Design review of an antibody Fv against single-stranded DNA-binding protein

The starting design is an antibody Fv that sits across several strands and a neighboring helix of single-stranded DNA-binding protein from Pseudomonadota. All structures and binding effects here are computed estimates, untested by experiment.

Target: MGLNKFLFTGNLTRDAEIASTTGDRARALIRLAVNDVWTDEQGQRHERANFFNITVWGSDAENAAKYLGKGSLIFVEGRLASTEWEKDGEKRYGTDLVATQIQYVDTKKPGSDNA

Starting design: VH: QVQLQQSDAELVKPGASVKISCKASGYPFDLFYIHWAKQKPEQGLEWIGYINPKDGETKYNEKFKGKATLTADKSSSTAYMQLNSLTSEDSAVYFCKRSIIPHWGQGTTLTVSS VL: DIQMTQSPASLSVSVGETVTITCRASENIKYLLAWYQQKQGKSPQLLVYAANLLRDGVPSRFSGSGSGTQYSLKINSLQSEDFGSYYCQHFSLSSLTFGGGTRLEIK

Computed backbone of the complex, before any changes:
Amino acid sequence: MGLNKFLFTGNLTRDAEIASTTGDRARALIRLAVNDVWTDEQGQRHERANFFNITVWGSDAENAAKYLGKGSLIFVEGRLASTEWEKDGEKRYGTDLVATQIQYVDTKKPGSDNA
Amino acid sequence: QVQLQQSDAELVKPGASVKISCKASGYPFDLFYIHWAKQKPEQGLEWIGYINPKDGETKYNEKFKGKATLTADKSSSTAYMQLNSLTSEDSAVYFCKRSIIPHWGQGTTLTVSS
Amino acid sequence: DIQMTQSPASLSVSVGETVTITCRASENIKYLLAWYQQKQGKSPQLLVYAANLLRDGVPSRFSGSGSGTQYSLKINSLQSEDFGSYYCQHFSLSSLTFGGGTRLEIK
């Protein structure tokens, strides 16, 4: 058995949205900005935002879509899942980031900045 | 509007127990952990522990195991902290807070005196 | 468990001065640090999270910095309303640790 875990803290770049319902389970997407900060050899501070799409299932998906708007701050842990599919006879590969636990830290209601 | 309304100040005798309440409103109570902290006069803040209202999971700072018991009632959106076997060292202001940042209750002053 | 050492414990300064408060962690805390201001008789109020991200509504004279084990809160051009106590707080998914606090007194 391997170790498969990610841990992120960051802010949503858009409202969380229900993406689909597969079978009996809701699915939502969270787009999260996670900042890297470092200091180079000259002592200058640098910052880079990384943007991740995180998949959330079930009641967590419904709650995220209901309560997590753009700018909400969360802690999320989860696992990476490889995906593959075929398009035009070619295999395609991707990586899903699947949340297993979300801690809501500071939330903004969906739609509050989009009016 | 997020609010954490704590119960009133308590004056109690050594050896007694007290139960401090923290009533939450303005947000989905069971989606956020509730943390508790202690602040003695002229001293810093100490983390006591947390409860996850969704399932009742708790974690305690080792210093407070046996002293504090955390519970939550989803139907009333209220978290509770019971402090047992009180001594003068337990006299402090106690805060509840929603998650790790930023919302705090107003504090509950506990005075233990003979 | 992570220990947070905050310094100085108290500071007496004049309006207009620049103040720096520091917190040192016992291990690398990877920017998982917040700064709070607490007025007498009030609950703490968040100033900075993730080491350097100002909360909305906090004046720009406040700034957070640091990495690894050492973090700082800087207040430029101190105002009379900045009097009070300041705390750093390390946070993780499962625990909190506070620094010992800094009492900022206006001369």

Binder residues are marked HC or LC for the heavy or light chain and numbered sequentially along each; unmarked residues are the target's. HC P28, HC L31 and HC F32 together cover N63, Y67, Y104 and T107, while HC K54 forms a salt bridge with D60. HC Y33 hydrogen-bonds to Q101, and HC S99 to the Y104 backbone. HC I100, HC I101, LC F91 and LC L93 share a hydrophobic patch of L7, F75 and V105, and LC Y31 rests against V37.

When I to K at HC position 100 is introduced, predicted binding declines sharply. The isoleucine in CDR-H3 lies against F75 and V105, and the mutant cannot be placed reliably. A charge may be hard to accommodate in these particular surroundings.

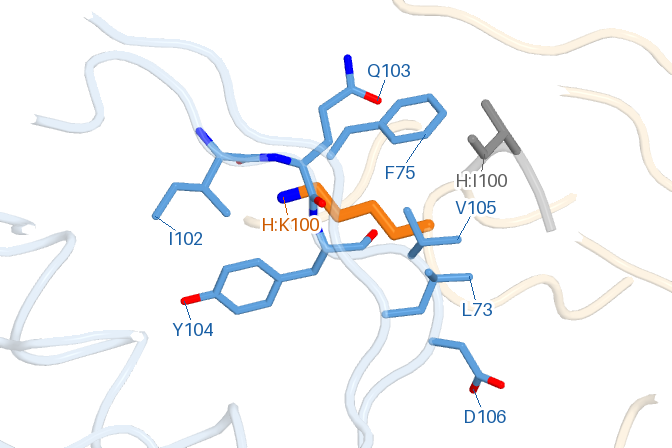
HC I to K at 100 is overlaid on the earlier pose near F75 and V105, with the old side chain gray, the new orange and target residues blue. In every panel, a dashed line is a polar contact in that particular model; the text goes by what most predictions agree on, which may be fewer bonds.

With Y to W at LC position 31, modeled binding comes out weaker than for the starting design. The CDR-L1 tyrosine meets V37, where the larger indole may fit poorly, though no dependable structure confirms this.

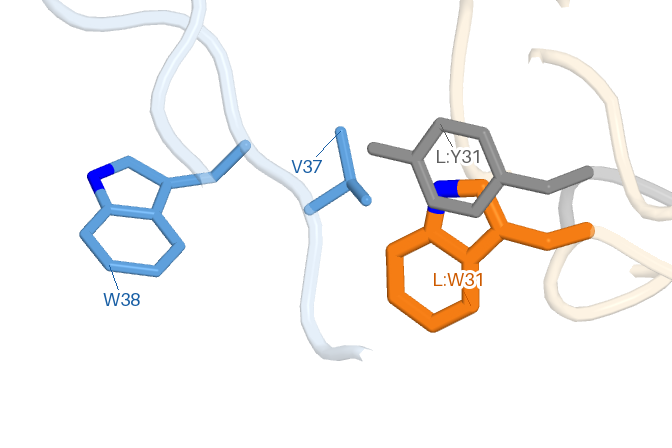
LC Y to W at 31 appears beside V37 and W38.

Pairing D to N at HC position 55 with L to F at LC position 93 is expected to improve binding. HC position 55 makes no lasting contact either way. LC F93, in CDR-L3, keeps L7 and F75, reaches V76, E77 and Q103, and hydrogen-bonds to Q103 through its backbone. The broader ring plausibly helps, although neither edit is tested alone. This mutant becomes the working design.

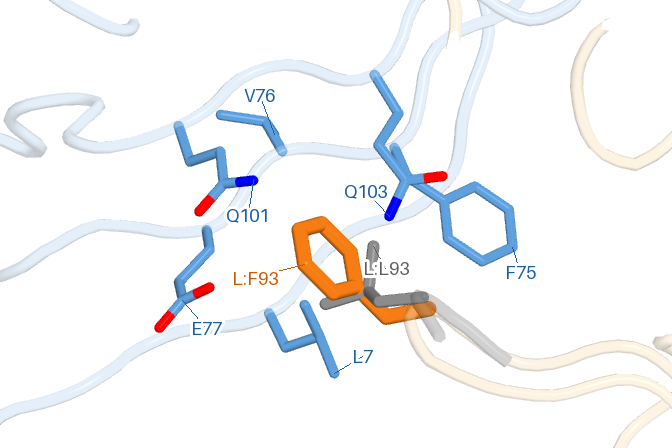
LC L to F at 93 is shown with L7, F75, E77 and Q103.

When I to K at HC position 100 and I to L at HC position 101 enter together, predicted binding improves. The lysine retains F75 and V105 and adds a hydrogen bond to Q103, while the leucine stays against V105. HC S99 also gains V105, and LC Y31 loses a hydrogen bond to R45. Lysine can offer a hydrocarbon stem and a polar tip, but its earlier failure suggests that it depends on the adjacent leucine or the previously adopted edits. Both edits are kept.

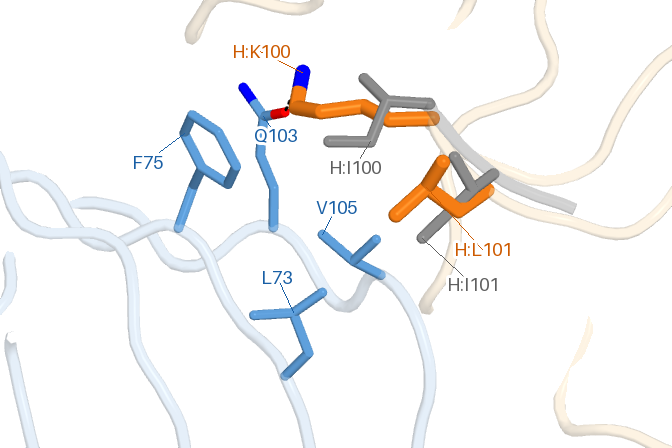
HC I to K at 100 and I to L at 101 appear with F75, Q103 and V105.

With F to A at LC position 91 and S to L at LC position 92, computed binding is far weaker than for the working design. The phenylalanine leans on F75, which the serine only grazes. The mutant's placement is uncertain, but lost aromatic contact is a plausible cause.

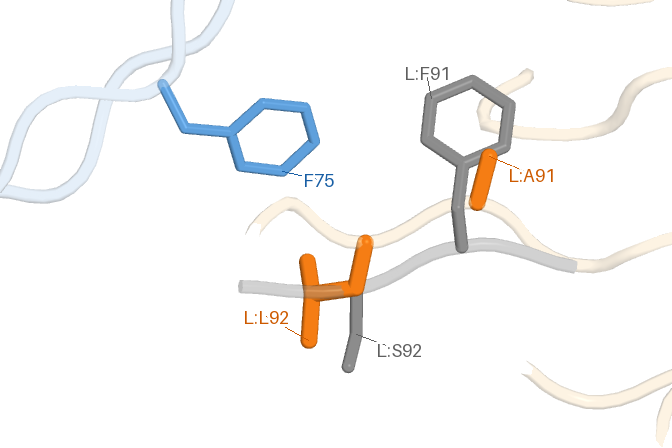
LC F to A at 91 and S to L at 92 are overlaid on the earlier pose beside F75.

Changing S to Q at HC position 99 is expected to weaken binding greatly. Serine bonds to the Y104 backbone and sits against V105. The mutant finds no convincing orientation, perhaps because glutamine is too long for so close an approach.

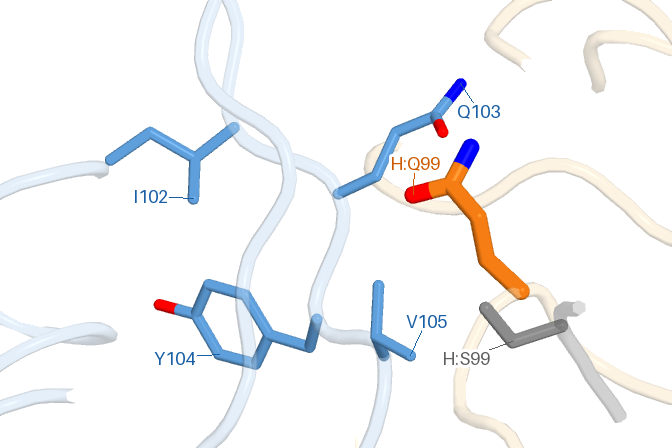
HC S to Q at 99 is shown near Y104 and V105.

When P to G at HC position 28 and L to R at HC position 101 are introduced, predicted binding falls steeply. The original residues touch Y67 and V105 respectively, and the new contacts cannot be assigned. A looser CDR-H1 or a charge beside valine could be responsible.

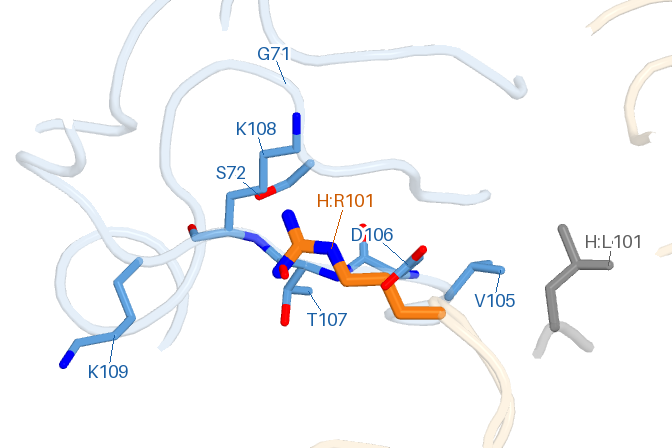
HC L to R at 101 is overlaid on the earlier pose near V105, D106 and T107.

With K to R at HC position 100 and N to D at LC position 52, modeled binding comes out much weaker. The lysine engages F75, V105 and Q103, whereas the asparagine only brushes R45. Arginine's wider head may not fit, but no reliable complex emerges to separate the effects.

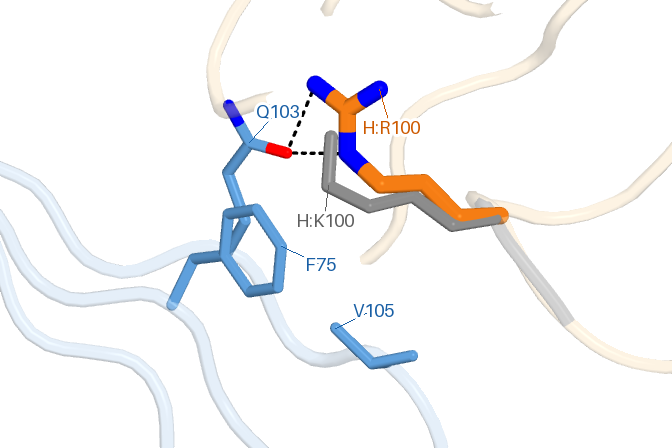
HC K to R at 100 appears with F75, Q103 and V105.

Changing Y to R at HC position 33 is expected to weaken binding severely. Tyrosine bonds to Q101 and lies against Q103. The mutant has no settled placement, possibly because a long, positive side chain is unwelcome here.

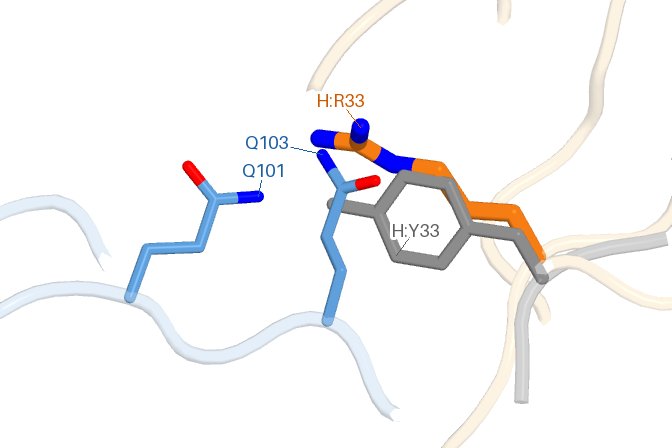
HC Y to R at 33 is overlaid on the earlier pose beside Q101 and Q103.

When Y to Q at HC position 33 and N to D at LC position 52 are introduced, predicted binding improves. Glutamine gives up the Q101 bond and scarcely reaches Q103, while the CDR-L2 aspartate forms a salt bridge with R45. That pairing may outweigh the lost contacts, though neither edit is isolated. The result also casts suspicion on HC R100 in the earlier pair. Both edits join the working design.

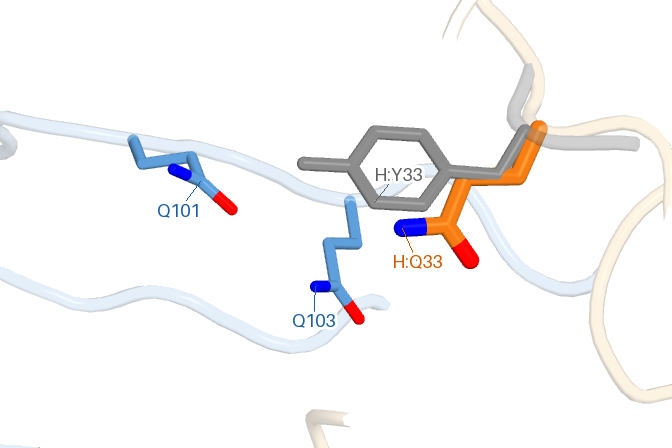
HC Y to Q at 33 is shown with Q101 and Q103.

With F to I at HC position 32 and L to A at LC position 32, computed binding is far weaker. Isoleucine keeps Y104 but loses T107, and alanine gives up faint contacts with T9 and F75. LC Y49 gains L73, but HC K100 loses V105. The smaller residues probably leave the interface less well filled.

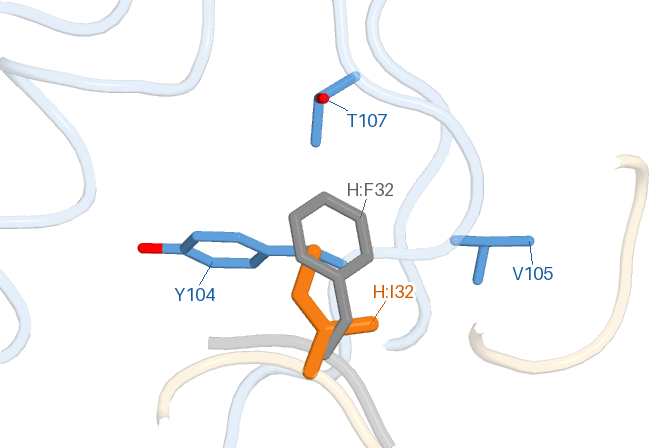
HC F to I at 32 appears with Y104, V105 and T107.

Combining R to L at HC position 98 with L to Y at HC position 101 is expected to weaken binding greatly. The arginine skims V105, D106 and T107, and HC L101 meets V105. The mutant's geometry is unresolved, so lost charge near D106 and crowding at V105 both remain possible.

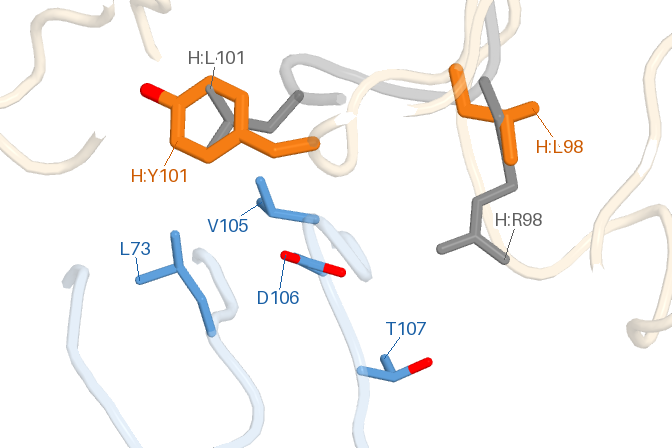
HC R to L at 98 and L to Y at 101 are overlaid on the earlier pose near V105 and D106.

When L to Y at HC position 31 and F to Y at LC position 91 are introduced, predicted binding drops sharply. HC Y31 keeps N63 and Y104 and gains hydrogen bonds to D60, N63 and the Y104 backbone, but loses Y67. LC Y91 still meets F75, while V105 gains HC F32 and loses HC K100. The new bonds may not repay the cost of shedding water and shifting the packing.

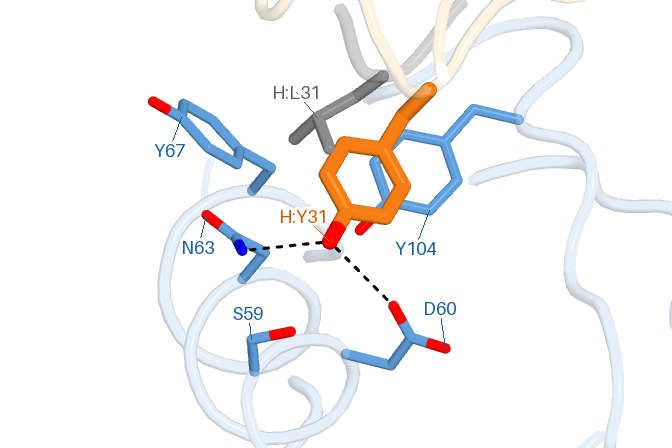
HC L to Y at 31 is shown with D60, N63, Y67 and Y104.

With L to W at HC position 31, modeled binding comes out far weaker than for the working design. Leucine nestles among N63, Y67 and Y104. Tryptophan yields no trustworthy arrangement and is probably too bulky for that space.

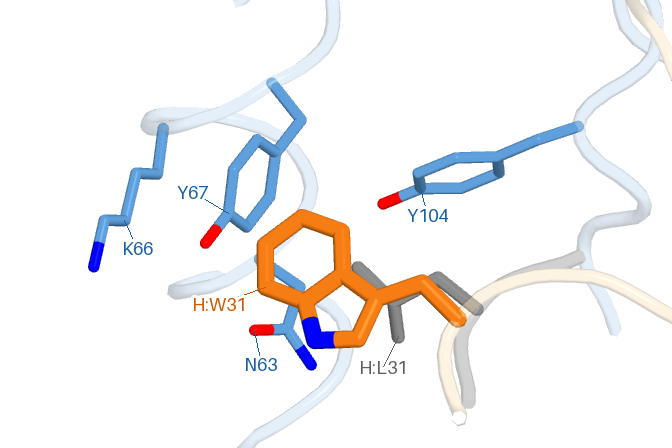
HC L to W at 31 is overlaid on the earlier pose near N63, Y67 and Y104.

Pairing L to V at HC position 31 with F to S at LC position 93 is expected to weaken binding severely. One edit shortens the side chain facing Y67 and Y104, and the other removes the ring covering L7 and F75. Either loss could explain why the mutant cannot be positioned with confidence.

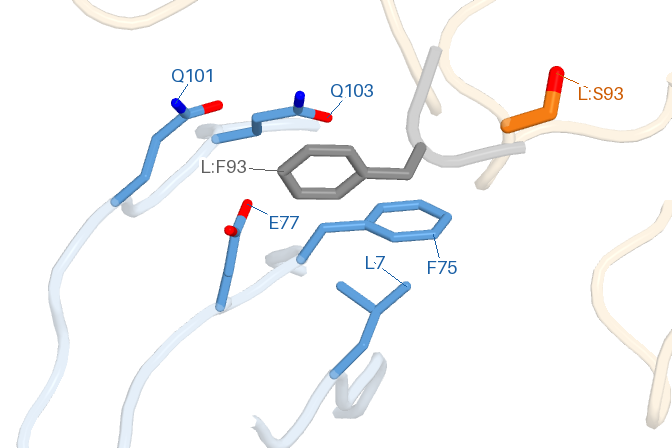
LC F to S at 93 is overlaid on the earlier pose near L7, F75 and Q103.

When F to Y at LC position 91 is introduced alone, predicted binding improves. Both rings lie against F75, so the contacts do not explain the gain. The result points to HC Y31 as the liability in the earlier pair. The edit is kept.

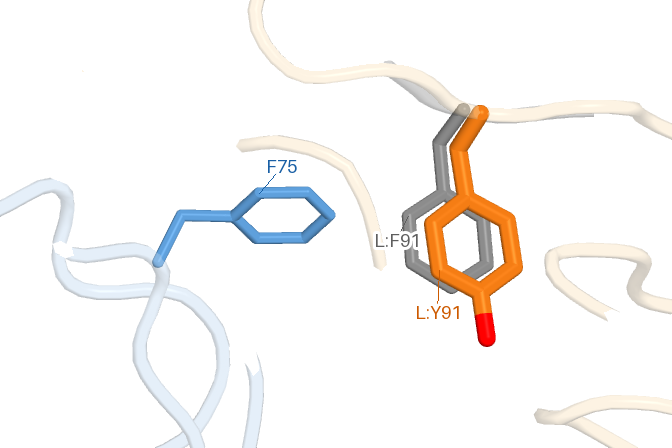
LC F to Y at 91 appears beside F75.

With Y to S at LC position 31 and D to S at LC position 52, computed binding is about equal to the working design. The V37 contact and the R45 salt bridge fade to glancing touches, LC L32 settles against T9, and LC F93 loses Q101. These contacts may be dispensable or offset by the shift. Neither edit is kept.

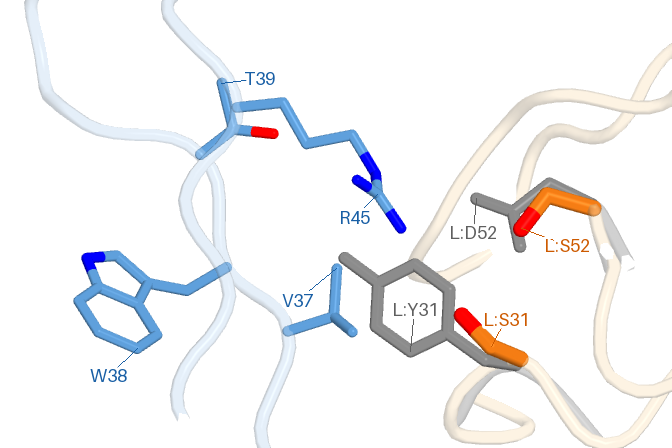
LC Y to S at 31 and D to S at 52 are shown with V37 and R45.

The best design is predicted to bind far better than the start, with a confidently modeled interface. Its HC carries Y to Q at 33, D to N at 55, I to K at 100 and I to L at 101. Its LC carries N to D at 52, F to Y at 91 and L to F at 93.

Final design: VH: QVQLQQSDAELVKPGASVKISCKASGYPFDLFQIHWAKQKPEQGLEWIGYINPKNGETKYNEKFKGKATLTADKSSSTAYMQLNSLTSEDSAVYFCKRSKLPHWGQGTTLTVSS VL: DIQMTQSPASLSVSVGETVTITCRASENIKYLLAWYQQKQGKSPQLLVYAADLLRDGVPSRFSGSGSGTQYSLKINSLQSEDFGSYYCQHYSFSSLTFGGGTRLEIK

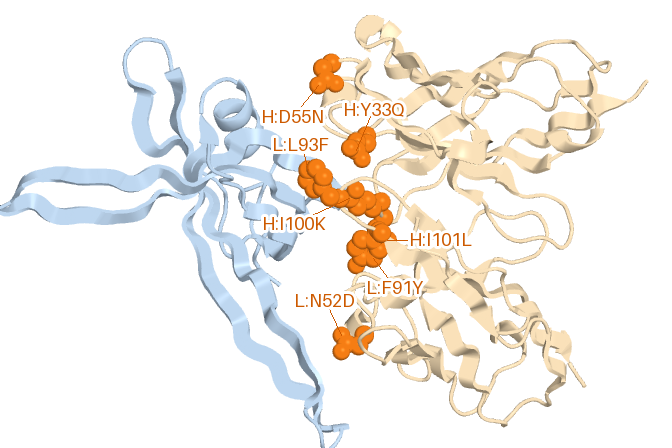
The final complex shows the target in pale blue, the binder in pale orange and the changed side chains as orange spheres.

The predictions favor aromatic cover around F75, with tyrosine at LC 91 and phenylalanine at LC 93. Along Q103 to D106, they favor a small hydrogen-bonding serine at HC 99 and lysine at HC 100 together with leucine at HC 101, keeping HC R98, which forms a salt bridge with D106 in the final model. Toward the helix and Y104, they favor leucine at HC 31 and retaining HC P28 and HC F32. An acid at LC 52 suits R45, though that contact appears replaceable, and HC 33 tolerates glutamine in its company. They argue against large aromatics at HC 31, tryptophan at LC 31, glutamine at HC 99 and arginine at HC 33. On the less certain evidence of paired edits, they also disfavor arginine at HC 100, arginine or tyrosine at HC 101, and removing the rings at HC 32, LC 91 or LC 93.